# Mutating a minibinder against major sperm protein

The target is major sperm protein from Caenorhabditis.

Target sequence: MTETRIDADVVGEIETRLFRNRAKVRTKKFVVAVVNSNTLKLERGFLVFGKSEAPRITQKYIMNIPATDEAVRRKIAIRNPYGLPKTFRITTSHPEIVKITDQLMSVPPMGKLPCEMFFVRNSHHHQNIETLLYISDAETYVQEEAYSLTLDFEAS

Starting binder sequence: DNLKVVILNDNFDTSGIDLSEVEQDLISLVKNDTPEKLERVMEKLAISVAKSLGVPVEQIEVEPIPQ

Modelled complex:
């Protein structure tokens, strides 16, 4: 009887072999595996992780978020620098705090449209939270721009 | 067919990762592994993960696990 089928020890050894040559921080990672469900054999695996490089920031915003009972709303213009209509996908690094009203925005050539968002606090203490707003191609997810949104939550 | 795609993880919640669009490509790669197919599958995998996480694809890196 073999003891080397899919179990926690085998997965741990695979991760050790992959990660021992990673000298720098790779904070979020997982394995995508193709497994034979009859034999429990790992047939193929892929390590998926975030790159350690900081994203290129094209705009920076600092927003004071007052201590109120209502969700605070803000708008940021999303510009299309191209001569053709373009659809952007708008996402955030902190979806639990930054809620984007419309994640798909079709912006006229050389035009702009407001991106509305709401901010939800997760603490009663004063907080200064650095977040990112990603503006990507809607189809390919290739980054067009990244905005830094520094959120200064007043104590409540 | 008895091949399944699974996610193995020990350090964050991956329940939001949707690999349905790349699942058959991953399975097909096991059956017929060529360098060209491997490259295309890794690109599609990165896109599927980027879509699931709401980040640009440039922030996702995929490496094959050695056999």
């Amino acid at each position: 009887m073999t003891e080397t089928r899919i179990d926690a020890d085998v997965v741990g050894e695979i991760e050790t072999r992959l990660f021992r040559n990673r000298a720098k921080v790779r904070t979020k990672k997982f394995v995508v595996a193709v497994v034979n469900s009859n034999t429990l054999k790992l047939e193929r695996g892929f390590l998926v992780f975030g790159k350690s490089e900081a994203p290129r920031i094209t705009q920076k915003y600092i927003m004071n978020i007052p201590a109120t009972d209502e969700a605070v709303r803000r708008k940021i213009a999303i510009r299309n620098p191209y001569g053709l209509p373009k659809t952007f996908r708008i996402t955030t690094s902190h979806p639990e705090i930054v809620k984007i009203t419309d994640q798909l925005m079709s912006v006229p050539p050389m035009g702009k449209l407001p991106c509305e968002m709401f901010f939800v606090r997760n603490s009663h203490h004063h907080q200064n939270i650095e977040t990112l707003l990603y503006i990507s191609d809607a189809e390919t997810y290739v980054q067009e721009e990244a905005y830094s949104l520094t959120l200064d939550f007043e104590a409540s | 067919d008895n091949l399944k795609v699974v996610i193995l993880n020990d350090n964050f919640d991956t329940s939001g990762i949707d690999l349905s669009e790349v699942e058959q490509d991953l399975i097909s790669l096991v059956k017929n592994d060529t360098p060209e197919k491997l490259e295309r599958v890794m690109e599609k995998l990165a896109i599927s993960v980027a879509k699931s996480l709401g980040v640009p694809v440039e922030q996702i890196e995929v490496e094959p696990i050695p056999q």

All structures and outcomes here are computed predictions, and none has been tested experimentally.

## E to P at position 63

In the binder's second strand, E63 makes a backbone hydrogen bond with target L47 and lies against target F49. Does mutating it to P sacrifice binding strength relative to the parent, the best design so far?

Prediction: No, strength is preserved, and the parent stays.

P63 keeps both interactions and adds side-chain contact with L47. Proline has no backbone NH, so the bond presumably uses its carbonyl. Lost contacts between binder F12 and target K29, and binder V62 and target F46, may offset any gain.

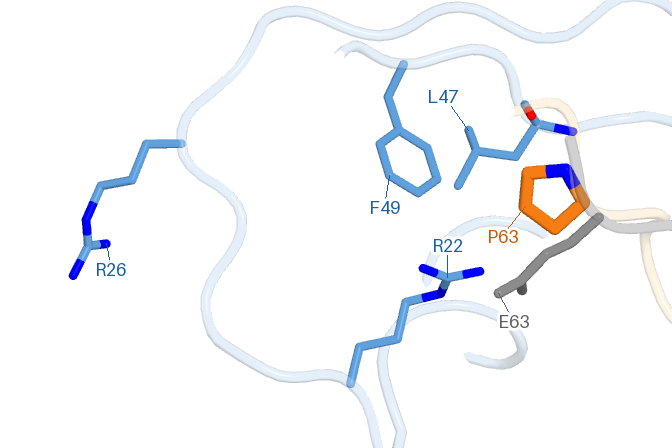
E to P at position 63 near target L47 and F49, with the old side chain gray, the new one orange and target residues blue. Each close-up shows one of several predicted models, with close polar atoms joined by dashes; only those that persist from model to model count as bonds in the text.

## V to L at position 57

Binder loop residue V57 bonds through its backbone to target Y141 and touches Y141 and V142. Does L here reduce binding?

Prediction: Yes, it reduces it, so the mutation is dropped.

L57 keeps the same partners, and binder P66 gains contact with target N21. However, binder G54 loses its hydrogen bond to target T91, and binder F12 leaves target K29. The longer side chain may shift a loop that compact, beta-branched valine holds in place.

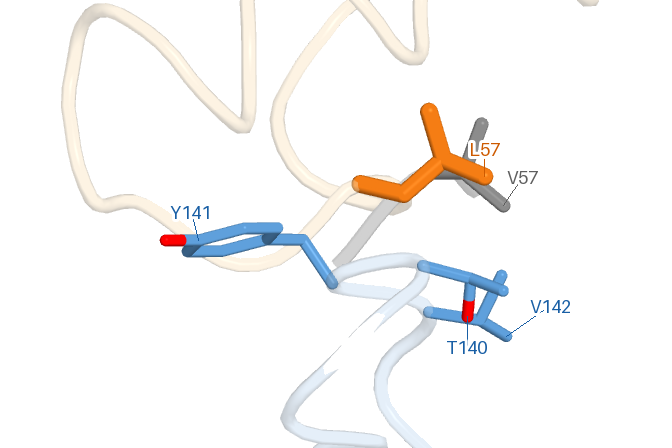
V to L at position 57 beside target T140, Y141 and V142.

## I to V at position 27

I27, in the binder's first helix, only grazes target V34. What impact does shortening it to V have on binding strength?

Prediction: Binding strength is essentially unaffected, and the parent stays.

V27 has no lasting contact with the target. The missing methyl group probably contributed little.

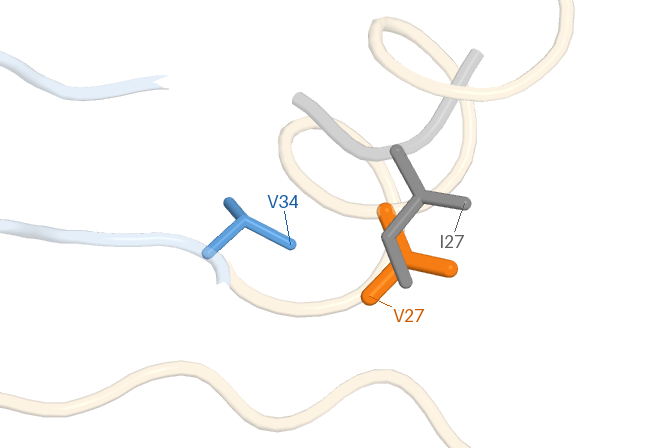
I to V at position 27 near target V34.

## T to S at position 34

Binder T34 sits in a loop without consistent target contact. If we introduce S, should we expect the binder to improve?

Prediction: No, expect no meaningful change. The parent is kept.

S34 also stays clear of the target, which likely explains why exchanging these small hydroxyl side chains matters so little.

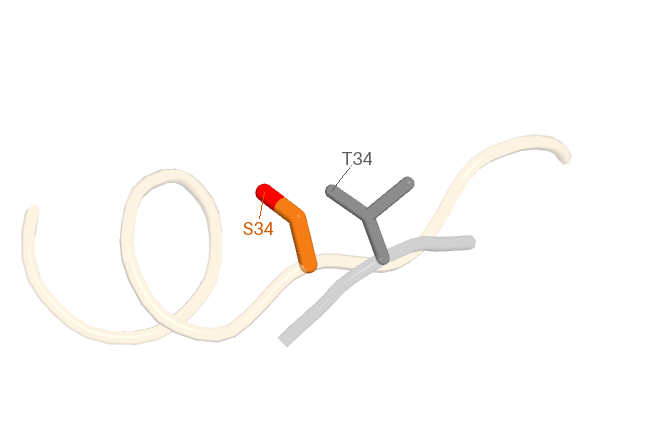
T to S at position 34, with no target residue close enough to be drawn.

## N to I at position 2

Binder loop residue N2 hydrogen-bonds to target S37 through its backbone. How does mutating it to I affect the thermodynamic favourability of binding?

Prediction: It is about the same, and the parent stays.

I2 makes the same bonds. Since these use the binder's main chain, a polar or a hydrophobic side chain can apparently serve.

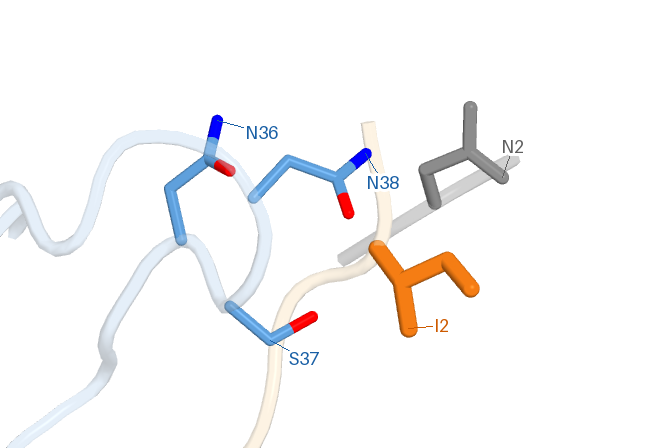
N to I at position 2 beside target N36, S37 and N38.

## G to N at position 54

G54, in the loop after the binder's second helix, makes a backbone hydrogen bond to target T91. Does N here sacrifice binding strength?

Prediction: No, strength is preserved. The parent remains in place.

N54 keeps the bond and also rests against T91, while binder Q59 loses its hydrogen bond to target Y134. Asparagine can adopt many of the turn conformations that glycine favors, which may explain the tolerance.

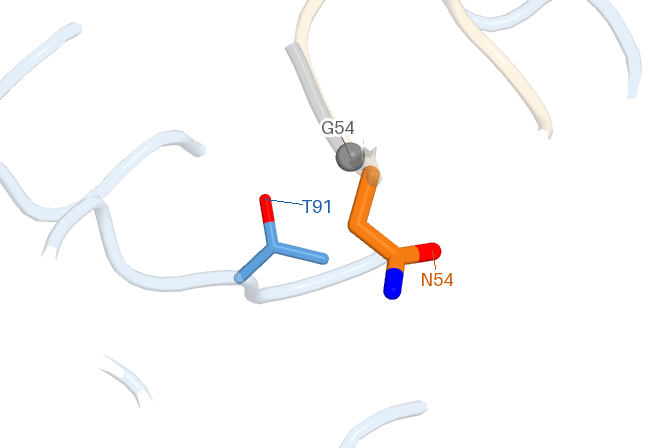
G to N at position 54 next to target T91.

## E to D at position 58

Binder loop residue E58 touches target V142 and Q143 and hydrogen-bonds to the Q143 backbone. Does shortening it to D reduce binding?

Prediction: No, binding holds, and the parent stays.

D58 still touches Q143 but gives up that bond and the V142 contact, gaining a backbone hydrogen bond to target K51. Binder Q59 switches its hydrogen bond from target Y134 to Q143, and binder V6 loses side-chain contact with target A33. The rearranged bonds may compensate for the shorter reach.

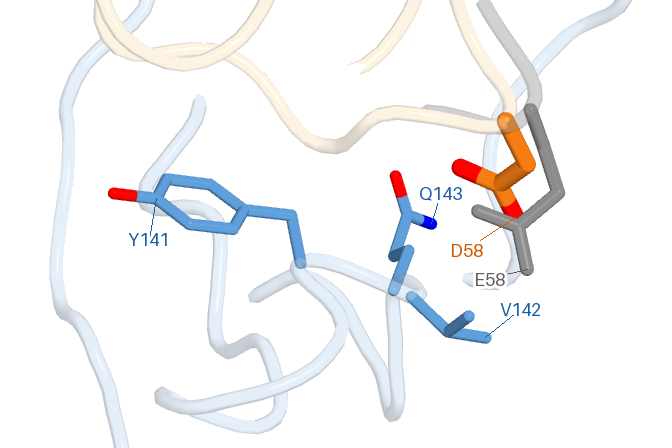
E to D at position 58 beside target Y141, V142 and Q143.

## K to T at position 4 and E to Q at position 58

K4, in the binder's first strand, pairs with the backbone of target V35 and touches target S37. Binder E58 reaches target V142 and Q143. What impact do T at 4 and Q at 58 together have on binding strength?

Prediction: Binding strength is little changed, and neither mutation is kept.

T4 retains the strand pairing but loses S37. Q58 reproduces the glutamate's contacts, including the bond to the Q143 backbone. This suggests the charge is dispensable when the length is kept, although the paired mutations could mask each other.

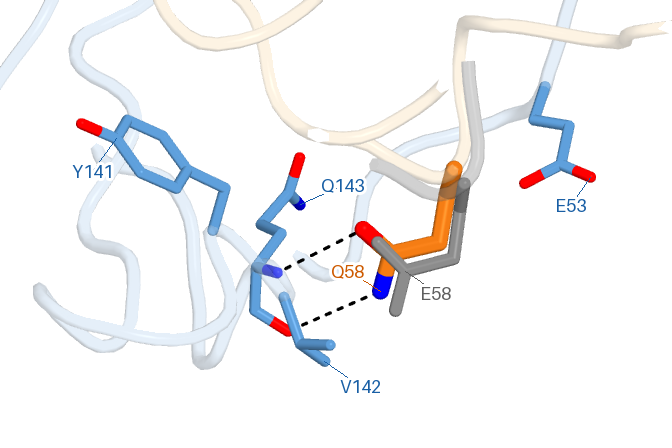
E to Q at position 58 with target E53, Y141, V142 and Q143.

## L to I at position 8 and L to K at position 29

Binder L8, in the first strand, pairs with the backbone of target V31. Binder L29, in the first helix, leans on target F46. If we introduce I at 8 and K at 29, should we expect improvement?

Prediction: No, expect no meaningful change. The parent stays.

I8 keeps the pairing and reaches target I6, and binder L3 gains contact with target E43. K29 makes no stable target contact. Either L29 contributes little at F46, or the gains cover its loss.

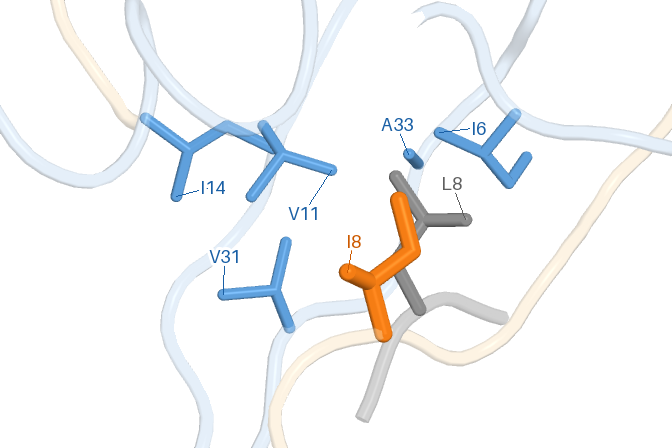
L to I at position 8 among target I6, V11, I14, V31 and A33.

## L to M at position 38

L38, in the binder's second helix, sits against target F46. How does M here affect the thermodynamic favourability of binding?

Prediction: It is essentially unaffected, so the parent is retained.

M38 also meets F46, and binder I7 picks up contact with target M1. Flexible, nonpolar methionine seems to cover the ring about as well as leucine.

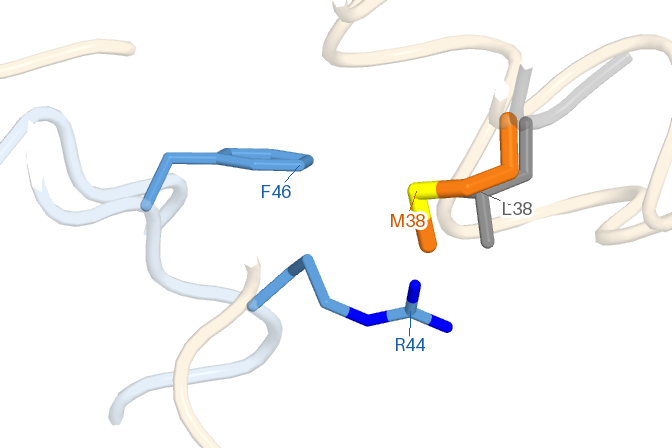
L to M at position 38 near target R44 and F46.

## L to W at position 26

L26, in the binder's first helix, also touches target F46. Does mutating it to W sacrifice binding strength?

Prediction: No, strength is preserved, and the parent stays.

W26 spreads across target V32, A33, V34 and F46, and binder V41 reaches F46 too. Meanwhile, binder L29, F12 and I65 lose contact with target F46, K29 and V31 respectively. The large ring appears to redistribute packing without a net benefit.

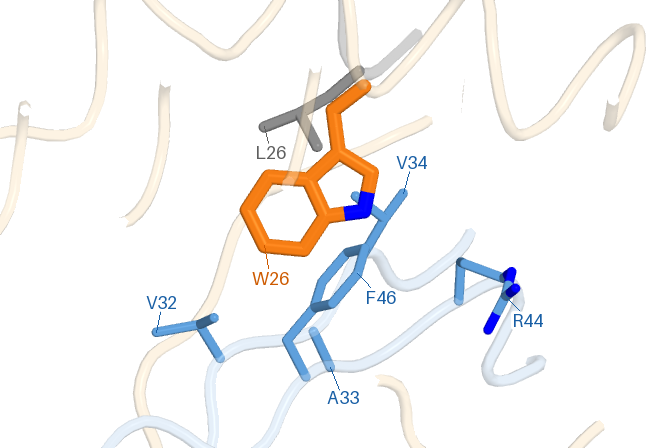
L to W at position 26 against target V32, A33, V34, R44 and F46.

## V to Y at position 6

V6, in the binder's first strand, pairs with the backbone of target A33 and touches A33 and V35. Does Y here reduce binding?

Prediction: No, it increases it, and this variant becomes the parent.

Y6 keeps the pairing and the V35 contact, and its side chain trades A33 for target I6. Binder F12 loses target K29. The aromatic ring probably covers hydrophobic surface beyond valine's reach.

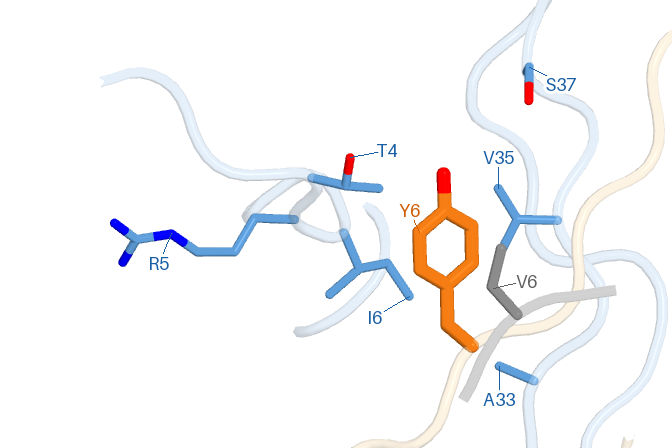
V to Y at position 6 near target I6, A33 and V35.

## L to M at position 8

In the new parent, binder L8 touches target I6 and I14 while pairing with the V31 backbone. What impact does M here have on binding strength?

Prediction: Binding strength stays about level, and L8 is kept.

M8 retains the pairing and I14, leaves I6, and meets target V11, V31 and A33. This nonpolar patch seems to accept several similarly sized side chains without rewarding wider contact.

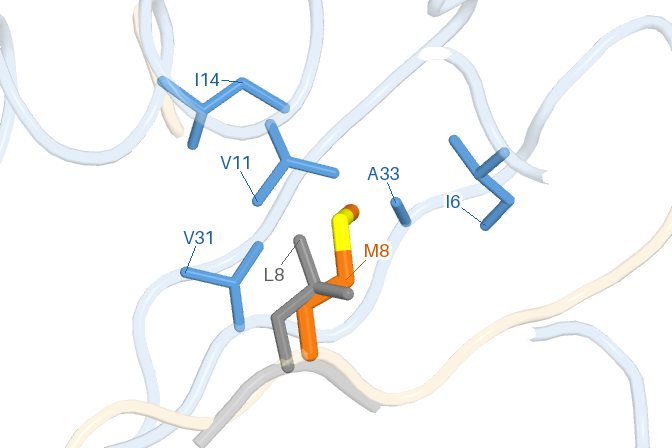
L to M at position 8 among target I6, V11, I14, V31 and A33.

## L to F at position 38 and E to A at position 61

Binder L38 contacts target F46. E61, in the binder's second strand, pairs with the backbone of target F49 and touches F49 and K51. If we introduce F at 38 and A at 61, should we expect improvement?

Prediction: Yes, improvement is expected, and both mutations enter the parent.

F38 only brushes target R44 and F46, while A61 keeps the glutamate's partners. Binder V30 gains target R44, but binder L45 loses target V32 and binder P64 loses F46. These contacts do not explain the gain. Alanine might avoid the cost of placing a charge against F49, but neither mutation is tested alone.

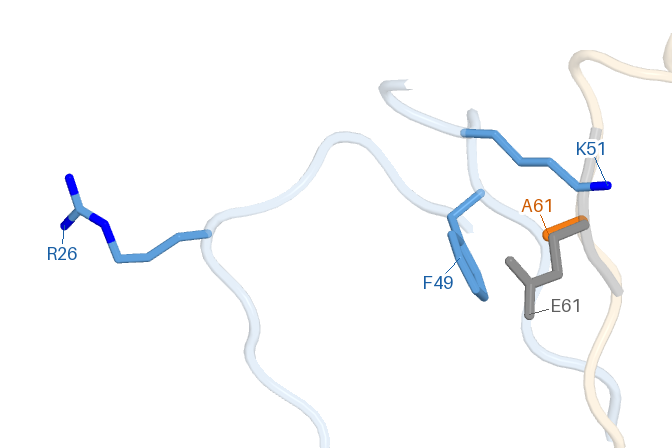
E to A at position 61 near target R26, F49 and K51.

## E to N at position 58

Binder E58 now has a backbone hydrogen bond to target K51 alongside its interactions with target V142 and Q143. How does N here affect the thermodynamic favourability of binding?

Prediction: It goes down sharply, and the mutation is discarded.

N58 touches only Q143 and makes neither of the glutamate's hydrogen bonds. Binder I47 also loses target T140. The tolerated D keeps the charge and Q keeps the length, so giving up both may be too much. Those variants have an earlier parent, however, which limits the comparison.

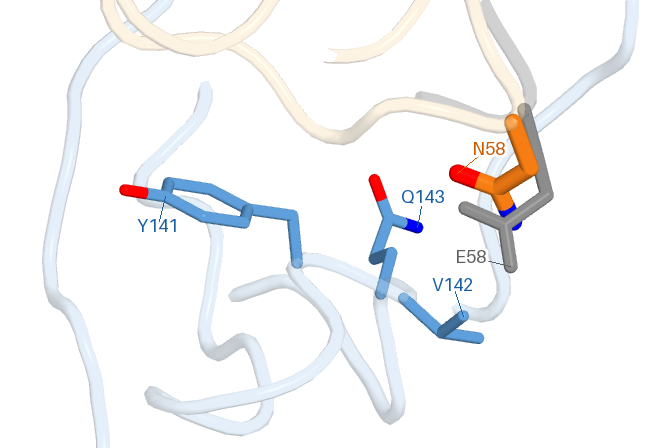
E to N at position 58 beside target Y141, V142 and Q143.

## L to F at position 53

L53, at the end of the binder's second helix, has no persistent target contact. Does mutating it to F sacrifice binding strength?

Prediction: No, strength improves, and this variant becomes the parent.

F53 reaches target F30, and this meeting of aromatic rings is a plausible source of the gain. Binder L8 trades target I6 for A33, binder F12 regains target K29, and binder F38 settles against target F46. Binder T14 and L29 lose target F30 and F46 respectively.

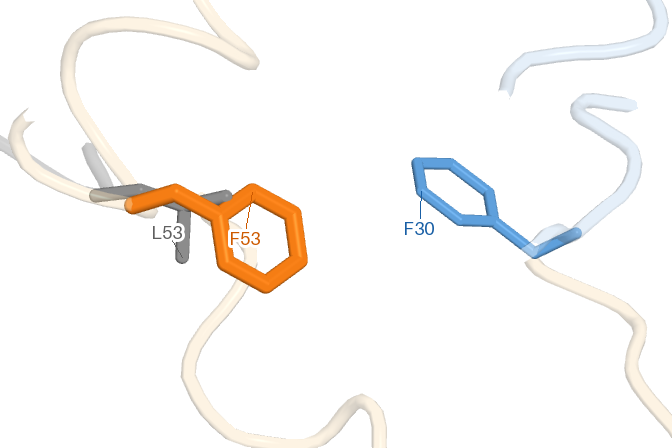
L to F at position 53 next to target F30.

## I to V at position 60 and A to L at position 61

In the binder's second strand, I60 lightly touches target V48, F49 and K51. Binder A61 pairs with the F49 backbone and contacts F49 and K51. Do V at 60 and L at 61 together reduce binding?

Prediction: Yes, they reduce it, and the parent stays.

V60 grazes only V48 and F49, L61 keeps alanine's partners, and binder Q59 loses its hydrogen bond to target Y134. Less packing at 60 or more bulk at 61 may unsettle the neighbouring loop, but the two effects cannot be separated.

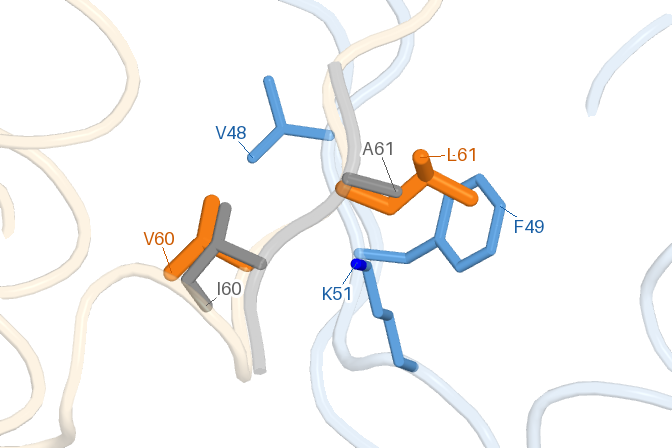
I to V at position 60 and A to L at position 61 near target V48, F49 and K51.

## The resulting design

The best design carries V to Y at position 6, L to F at positions 38 and 53, and E to A at position 61. It is predicted to bind far better than the start, and its interface is modelled with confidence.

Final binder sequence: DNLKVYILNDNFDTSGIDLSEVEQDLISLVKNDTPEKFERVMEKLAISVAKSFGVPVEQIAVEPIPQ

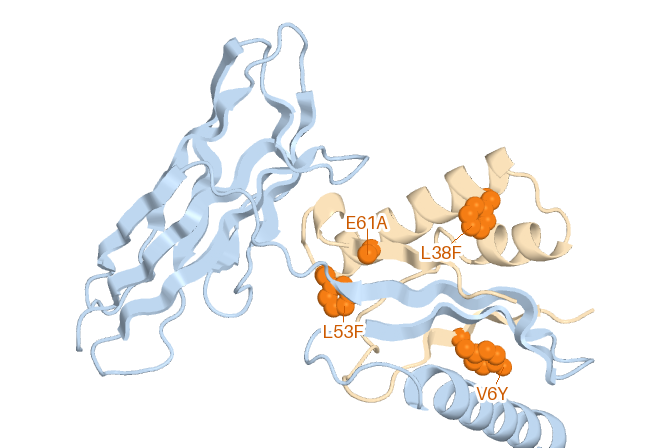
The final complex, with the target pale blue, the binder pale orange and the side chains that differ from the start as orange spheres.

## What does this target want from a binder?

The predictions favor backbone pairing along two target strands. Binder positions 4, 6 and 8 pair with target V35, A33 and V31, while binder 61, 63 and 65 pair with target F49, L47 and G45.

They also favor nonpolar cover for target F30, supplied by binder I7, F12, I17, V49 and F53, and for target F46, supplied by binder L26, F38, M42, L45, V62, P64 and I65. Aromatic side chains at binder 6 and 53 have the clearest support, and a medium-sized hydrophobic residue suits position 8. F38 and A61 are supported only as a pair. Tryptophan at 26 shows that extra bulk alone need not help.

The binder loop facing target Y141 to Q143 appears the most sensitive region. The predictions favor V at 57 and E at 58, with D or Q tolerated at 58 in the starting design. They argue against L at 57, against V at 60 combined with L at 61, and most strongly against N at 58.